Designing an antibody fragment against Paenibacillus DinB

The target is the damage-inducible protein DinB from Paenibacillus, or possibly one domain of it. The site combines helices bearing aromatic and charged side chains with a long neighbouring loop.

Target sequence: MELLLKQYDYIRRTREILFSYCEQIKNVEYITEVKQFGQGAIRGTHFHVAECYAFWLGEFGMGRPCGWREEMIADVAAMRRLFTEVDVLVHEFLERYALNIDIPVEGQFKGYKYAATPLWLFTHTVTHEFHHKGQIATMGRMIGYPPPDLDLIMTNGVVEDNL

The binder is an antibody Fv, starting from: VH: QVQLVQSGAEVKKPGSSVKVSCKASGYTDTLYFMHWVRQAPGQGLEWIGWINAESGKTEYNEKFKGKATITADESTNTAYMELSSLRSEDTAVYYCARDTLFVEGAYWGQGTLVTVSS VL: DIQMTQSPSTLSASVGDRVTITCRSSQSLERYFGSNDLEWYQQKPGKAPKLLIYKAKYRASGVPARFSGSGSGTEFTLTISSLQPDDFATYYCFQTRSTRSTFGQGTKVEVK

A model of the two together, with the target as the first chain:
Amino acid sequence: MELLLKQYDYIRRTREILFSYCEQIKNVEYITEVKQFGQGAIRGTHFHVAECYAFWLGEFGMGRPCGWREEMIADVAAMRRLFTEVDVLVHEFLERYALNIDIPVEGQFKGYKYAATPLWLFTHTVTHEFHHKGQIATMGRMIGYPPPDLDLIMTNGVVEDNL
Amino acid sequence: QVQLVQSGAEVKKPGSSVKVSCKASGYTDTLYFMHWVRQAPGQGLEWIGWINAESGKTEYNEKFKGKATITADESTNTAYMELSSLRSEDTAVYYCARDTLFVEGAYWGQGTLVTVSS
Amino acid sequence: DIQMTQSPSTLSASVGDRVTITCRSSQSLERYFGSNDLEWYQQKPGKAPKLLIYKAKYRASGVPARFSGSGSGTEFTLTISSLQPDDFATYYCFQTRSTRSTFGQGTKVEVK
């Protein structure tokens, strides 16, 4: 459990870089559809990341669906606040399954029965976030906002000029 | 727990306006909608609109556009609904309802009876 | 706007009966991961509505186990497995899938 919390902290550090990047985007462009990406706007993809945590860890893992709606998120500042709730959810999930991380949990996805370990569920949500972080970066580039390096290396704390 | 307390019953003449308040107390989340719902005597529930209390953004049932104006004061945790140009068919109980971050937390006010009579 | 149609409009039943109320939506209420943005409310005369079921199938806190919700997409059911005297009331479905929410017209459950 302590190790997974440390790993999650690394994920949050990359998330902060992404938030800072998104704050540079004009809000109208953050919330407006970017054609060719299937999930609409950058806000929509960002919200989908939170929704993945809510579904797999909350509803599937703990029987606690959430009422989060994309329309509640007016801007990046509100998205930051949504992700503080994601943090609460992740900590609750990891604490609940600390002694049972490899024991499968049964649930439903789109009407089908599934079984997955808490380790798998956590891993799925954090890797899903990285997948969509790349999509957000690409969408931002396409609308004229070059993204920074969003890799974990940028969070290591020893990044001085790499000259 | 969140509790919603609405302002008291109102008796109004046709052509006037009324402003109903809905104050939230207890722990409150910043990410929520405040809904307004109407129920005329002997009738079903009718959704009027919502406000995102943080952004001030609103959405209305088309029937109530130009009739209802929903506002919020985040500093006092109070939402308002103003009805203009009151007519006798506006006589109803008006409810506020808070849609919270957790789905099990849909909370309702006690209702405000607005009576429009000459 | 998403239209919500309940059936029946009125239902006569006796204590102990199994009661089934149906709600249909004009568009799917299903989200990407399969959750449905459908709620069931109970209302007694002179009182505010009370949440019974959220996300189509989850009981709200303090709601008796005889209440259950099911369905997905465009068709949803509220079931009361053994009607109790306290259950004579009007029931509403409510969708939040769209930015403009809508109620069904209501189903009154009354004593036979």

Binder residues are marked HC (heavy chain) or LC (light chain), and unmarked residues belong to DinB. Numbering runs sequentially along each chain, without an antibody scheme. All structures and binding outcomes here are computed from modelled interfaces rather than measured.

Problem. LC Phe33 rests against the target's His48, Glu51, Cys52, Phe55 and Phe109. Would LC Phe33Ser leave the Fv binding any differently from its parent, the best design so far?

Solution. Yes, far more weakly, the prediction says, and the parent stays. No reliable pose emerges. Serine is probably too small and polar to cover this largely nonpolar patch.

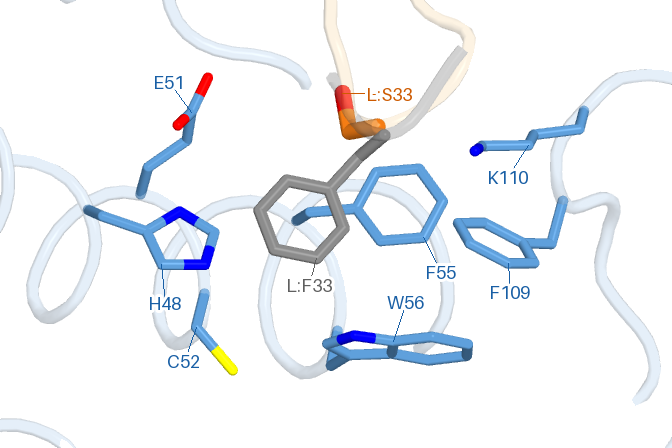
LC Phe33Ser near His48, Cys52, Phe55 and Phe109, with the old side chain gray, the new one orange and target residues blue. Throughout, dashed lines are the polar contacts of just the one model drawn; the text counts only contacts that most of the models share.

Problem. HC Ser55 grazes Ala74. Is the HC Ser55Asp variant expected to keep, gain or lose binding?

Solution. It is expected to keep it, and the parent is unchanged. The aspartate settles against Ala74 and LC Phe33 picks up Trp56, apparently with little net benefit.

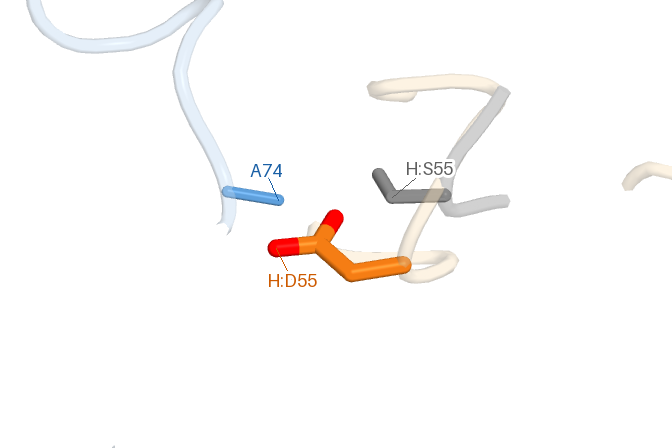
HC Ser55Asp beside target Ala74.

Problem. LC Lys57 makes only glancing contact with Glu59 and Gln108. Would LC Lys57Ser be a stronger or a weaker candidate?

Solution. Stronger, by prediction, and it becomes the parent. The serine has no lasting contact with DinB, so the contacts do not explain the gain. Perhaps confining a flexible lysine at the rim costs more than it returns.

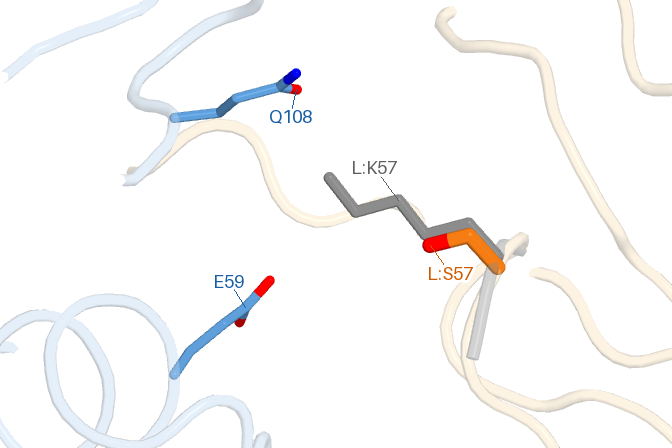
LC Lys57Ser with target Glu59 and Gln108.

Problem. HC Thr100 brushes Gly67 and Met72, while LC Ser101 has no regular partner on the target. How would HC Thr100Tyr with LC Ser101Asp change the interaction?

Solution. They are predicted to strengthen it, and both carry forward. LC Asp101 forms a salt bridge with Arg69, whereas HC Tyr100 only skims Gly67. HC Asp99 now meets Met72, and a backbone hydrogen bond from LC Ser98 to Arg69 replaces the bond from LC Thr96. HC Phe102 loses its packing against Glu85, as does LC Phe33 against Phe109. A second carboxylate at Arg69, joining HC Asp99, is a plausible benefit, but neither mutation is tested alone.

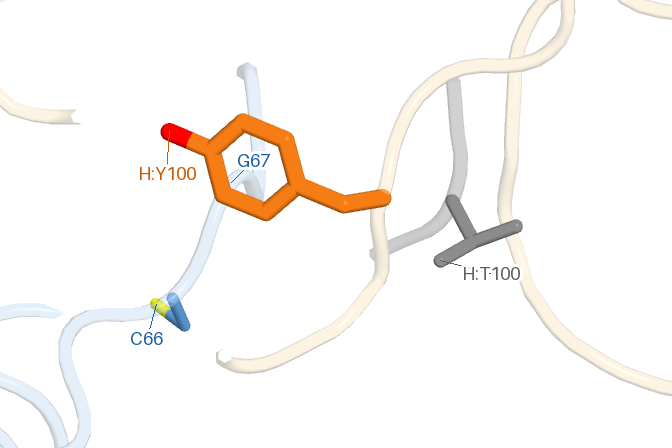
HC Thr100Tyr near target Cys66 and Gly67, with the old binder laid onto the new pose.

Problem. LC Phe33 nestles among His48, Glu51, Cys52, Phe55 and Trp56. Faint contacts link HC Ser55 to Ala74, HC Tyr100 to Gly67, and LC Ser35 to Phe55 and Glu59. What is the effect of combining HC Ser55Asn, HC Tyr100Phe, LC Phe33Leu and LC Ser35Tyr?

Solution. Negative. Predicted binding falls sharply, and the parent stands. The variant cannot be placed on DinB with confidence. Removing the LC Phe33 ring is again a suspect, although a bulky LC Tyr35 or the other mutations could contribute.

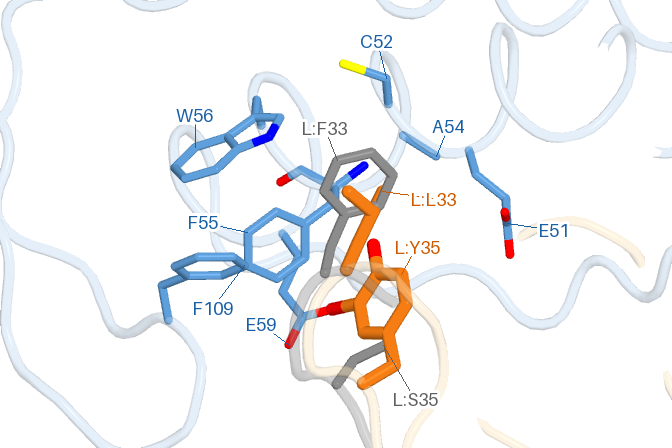
LC Phe33Leu and LC Ser35Tyr near target Cys52, Phe55, Trp56 and Glu59.

Problem. LC Tyr58 hydrogen-bonds to Glu59 and lies against Glu59, Gly63 and Pro65. What verdict would you give LC Tyr58Trp?

Solution. Unfavourable; computed binding goes down, so the parent keeps its tyrosine. Tryptophan covers the same residues and LC Phe33 regains Phe109, but the hydrogen bond to Glu59 is missing. Losing that bond may be the cost in this setting.

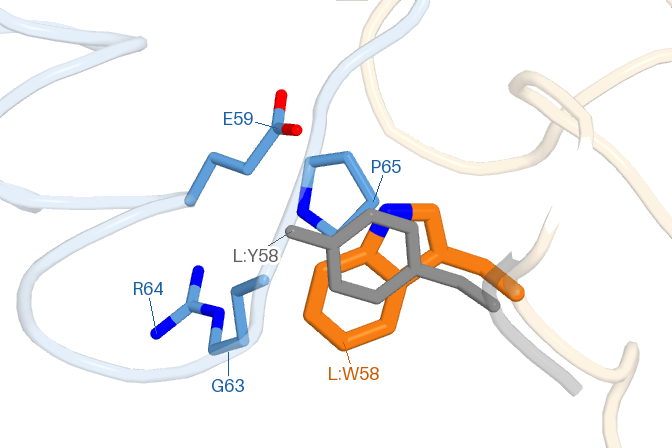
LC Tyr58Trp with target Glu59, Gly63, Arg64 and Pro65.

Problem. HC Tyr32 grazes Met72, and HC Phe33 leans on Arg69, Glu71 and Met72. LC Tyr32 contacts His48 and makes a backbone hydrogen bond to Lys110, while LC Tyr58 still bonds to Glu59. Would HC Tyr32Thr, HC Phe33Leu, LC Tyr32Glu and LC Tyr58Trp together leave the Fv binding any differently?

Solution. Yes, more strongly as modelled, and this variant becomes the parent. HC Thr32 and HC Leu33 keep their predecessors' contacts, and LC Glu32 hydrogen-bonds to His48. Nearby, HC Thr30 gains a hydrogen bond to Arg81 and HC Leu31 reaches Ala78. This time LC Trp58 does bond to Glu59, suggesting that its fit depends on its surroundings. The added polar contacts may help, but no single mutation can take the credit.

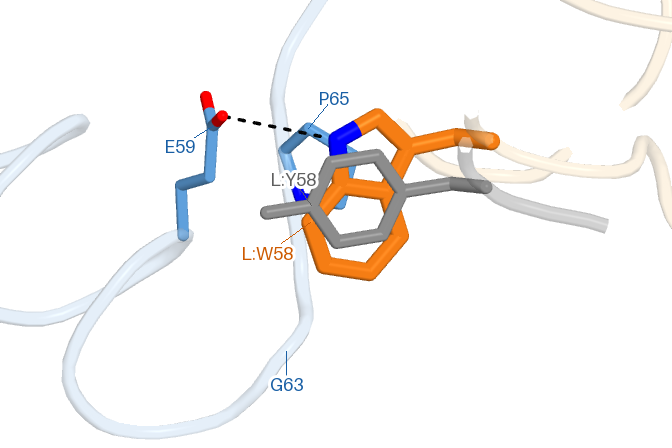
LC Tyr58Trp beside target Glu59, Gly63 and Pro65.

Problem. LC Glu32 touches His48 and hydrogen-bonds to it. Is LC Glu32Arg expected to keep, gain or lose binding?

Solution. It is predicted to keep it, and the glutamate stays. Arginine makes both kinds of contact with His48 and adds a backbone hydrogen bond to Lys110. Histidine can donate or accept hydrogen bonds, which may be why either charge is tolerated.

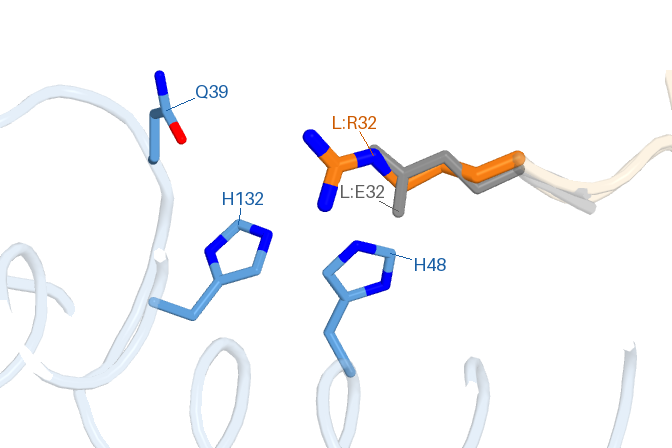
LC Glu32Arg with target Gln39, His48 and His132.

Problem. HC Phe102 lies against Trp68, and LC Arg31 forms a salt bridge with Glu51. LC Ser98 has a backbone hydrogen bond to Arg69, and LC Thr99 touches Glu71. Would a variant with HC Phe102Leu, LC Arg31Val, LC Ser98Thr and LC Thr99Arg be a stronger or a weaker candidate?

Solution. Weaker, the prediction suggests, so it is set aside. HC Leu102 gives up Trp68 and only brushes Glu85, LC Val31 loses the salt bridge, and LC Thr98 keeps the backbone bond. LC Arg99 pairs with Glu71 but also approaches the like-charged Arg43. Lost contacts and repulsion may together outweigh the new pairing.

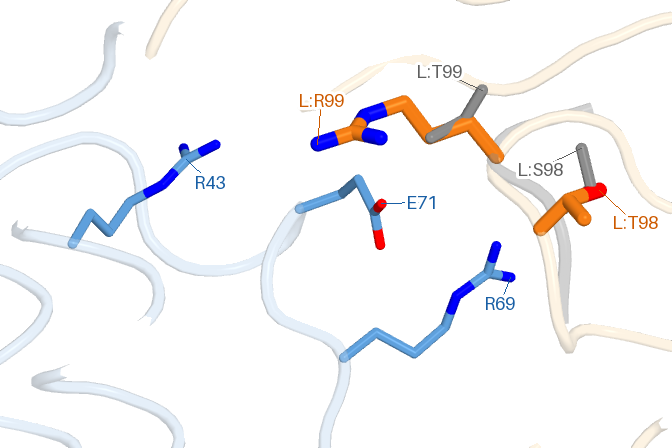
LC Thr99Arg and LC Ser98Thr with target Arg43, Arg69 and Glu71.

Problem. HC Leu101 bonds backbone to backbone with Gly67 and, like HC Phe102, rests on Trp68. LC Ser35 hydrogen-bonds to Glu59, and LC Asp101 pairs with Arg69. How would HC Leu101Tyr, HC Phe102Leu, LC Ser35Gly and LC Asp101Ser change the interaction?

Solution. They are expected to weaken it, and the parent remains. HC Tyr101 contacts Trp68 and Glu85 without the Gly67 bond, and HC Leu102 merely skims Glu85. LC Gly35 loses its hydrogen bond, while Arg69 loses both its bridge to LC Asp101 and its packing with HC Leu33. Any of these losses could contribute.

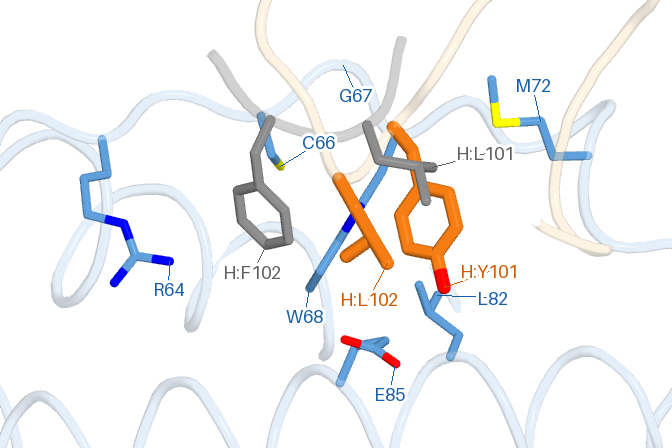
HC Leu101Tyr and HC Phe102Leu near target Gly67, Trp68 and Glu85.

Problem. HC Leu33 sits against Arg69, Glu71 and Met72. What is the effect of HC Leu33Arg?

Solution. Negative. The predicted loss is large, and leucine stays. The new arginine lies close to Arg69, whose salt bridge with LC Asp101 disappears, as does the bond from HC Asn52 to the Glu71 backbone. Charge repulsion probably compounds the loss of nonpolar packing.

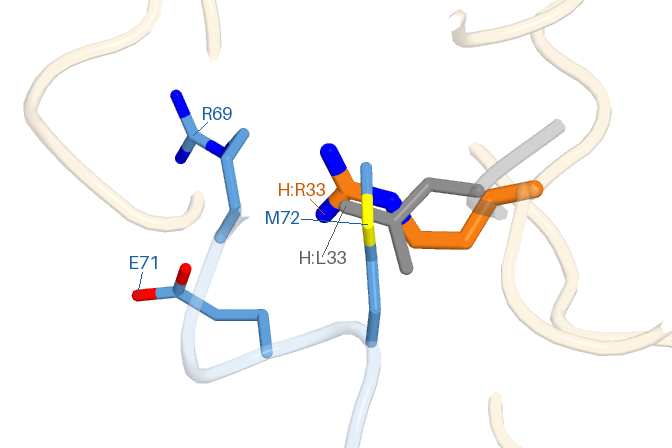
HC Leu33Arg with target Arg69, Glu71 and Met72.

Problem. With HC Leu33 still against Arg69, Glu71 and Met72, what verdict would you give HC Leu33Gln?

Solution. Unfavourable; modelled binding goes far down, and the parent is kept. Glutamine retains only Met72. Although LC Phe33 regains Phe109, HC Asn52 loses its bonds to the Glu71 and Met72 backbone. Since glutamine is neutral, the position seems to need a nonpolar side chain, beyond simply avoiding positive charge.

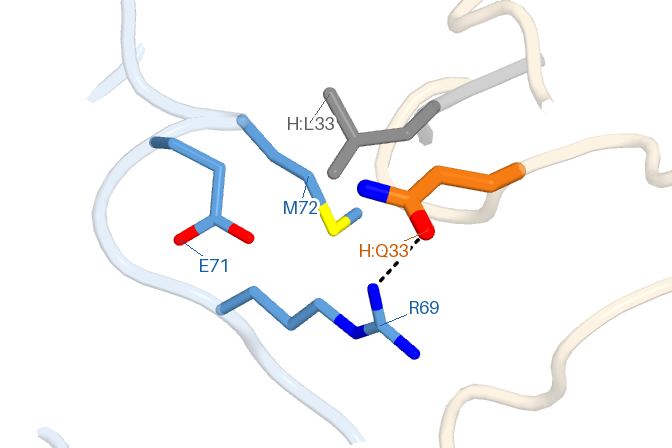
HC Leu33Gln with target Arg69, Glu71 and Met72.

Problem. LC Glu32 lies against His48 and shares a hydrogen bond with it. Would LC Glu32Pro leave the Fv binding any differently?

Solution. No, essentially no differently by prediction, and the parent stays. Proline touches His48 without that bond and makes a backbone hydrogen bond to Lys110. The side-chain bond to His48 therefore appears replaceable.

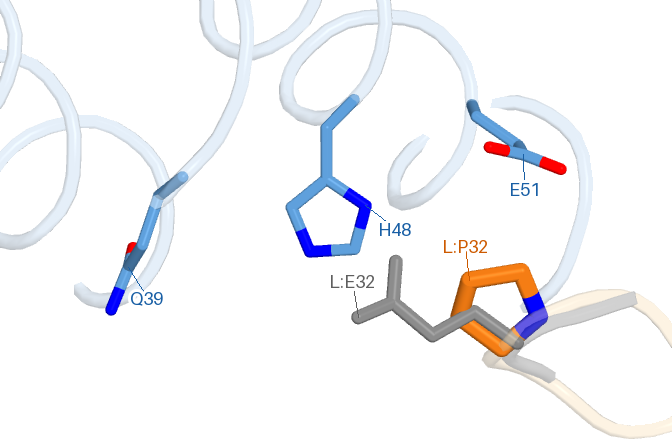
LC Glu32Pro with target Gln39, His48 and Glu51.

Problem. HC Tyr100 grazes Gly67 and Met72, and the framework residue LC Tyr54 rests on Pro65. LC Thr96 brushes Arg69, to which LC Ser98 makes a backbone hydrogen bond. Is a variant with HC Tyr100Phe, LC Tyr54Thr, LC Thr96Gln and LC Ser98Tyr expected to keep, gain or lose binding?

Solution. It is expected to keep it, and none of the mutations carries forward. HC Phe100 and LC Gln96 remain peripheral, and LC Tyr98 preserves the backbone bond. LC Thr54 hardly reaches Pro65 and LC Thr99 loses Glu71, but HC Val103 now meets Pro65, perhaps compensating.

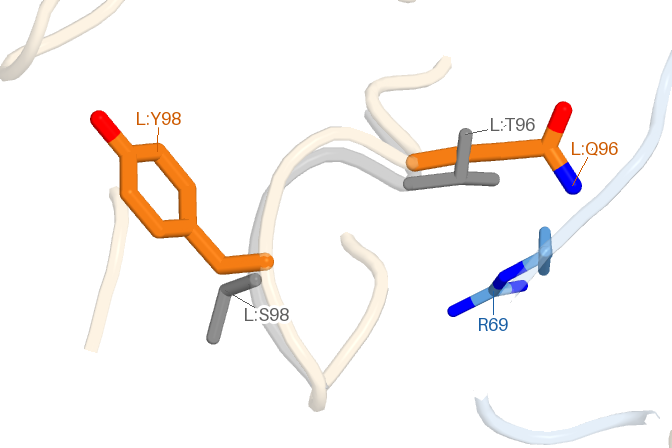
LC Ser98Tyr and LC Thr96Gln beside target Arg69.

Problem. HC Leu33 contacts Arg69, Glu71 and Met72, and HC Glu54 forms a salt bridge with Arg81. Would HC Leu33Tyr with HC Glu54Gln be a stronger or a weaker candidate?

Solution. Much weaker, as computed, so the parent stands. Tyrosine hydrogen-bonds to the Glu71 and Met72 backbone but packs only against Met72, and HC Asn52 loses its Glu71 bond. HC Gln54 holds Arg81 by a hydrogen bond alone, while LC Phe33 regains Phe109. The hydroxyl may disturb the fit against the loop, though its effect cannot be separated from the lost salt bridge.

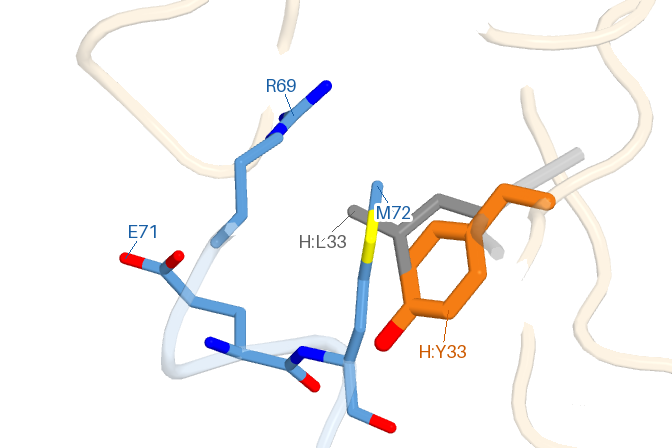
HC Leu33Tyr with target Arg69, Glu71 and Met72.

The best design overall carries HC Tyr32Thr, HC Phe33Leu, HC Thr100Tyr, LC Tyr32Glu, LC Lys57Ser, LC Tyr58Trp and LC Ser101Asp. It has a confidently modelled interface and is predicted to bind far better than the starting Fv.

Final sequence: VH: QVQLVQSGAEVKKPGSSVKVSCKASGYTDTLTLMHWVRQAPGQGLEWIGWINAESGKTEYNEKFKGKATITADESTNTAYMELSSLRSEDTAVYYCARDYLFVEGAYWGQGTLVTVSS VL: DIQMTQSPSTLSASVGDRVTITCRSSQSLEREFGSNDLEWYQQKPGKAPKLLIYKASWRASGVPARFSGSGSGTEFTLTISSLQPDDFATYYCFQTRSTRDTFGQGTKVEVK

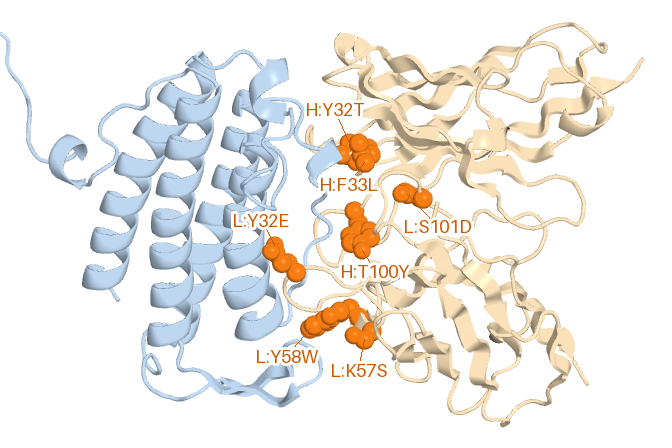
The whole final complex, with DinB pale blue, the Fv pale orange and side chains that differ from the start as orange spheres.

Against this target, the predictions favour two nonpolar anchors. One is phenylalanine at LC 33, on the helical patch around His48, Cys52 and Phe55. The other is leucine or phenylalanine at HC 33, against Arg69, Glu71 and Met72. HC Leu101 and HC Phe102 add cover over Trp68, though they are changed only alongside other mutations.

The favoured designs also pair the target's charges: HC Asp99 and LC Asp101 with Arg69, HC Glu54 with Arg81, and LC Arg31 with Glu51. They keep HC Asn52 bonded to the loop backbone and an aromatic residue at LC 58 bonded to Glu59. Serine is preferred to lysine at LC 57, while LC 32 accepts glutamate, arginine or proline. The predictions argue against shrinking LC Phe33, putting a polar or positive side chain at HC 33, and combining mutations that strip away the existing salt bridges.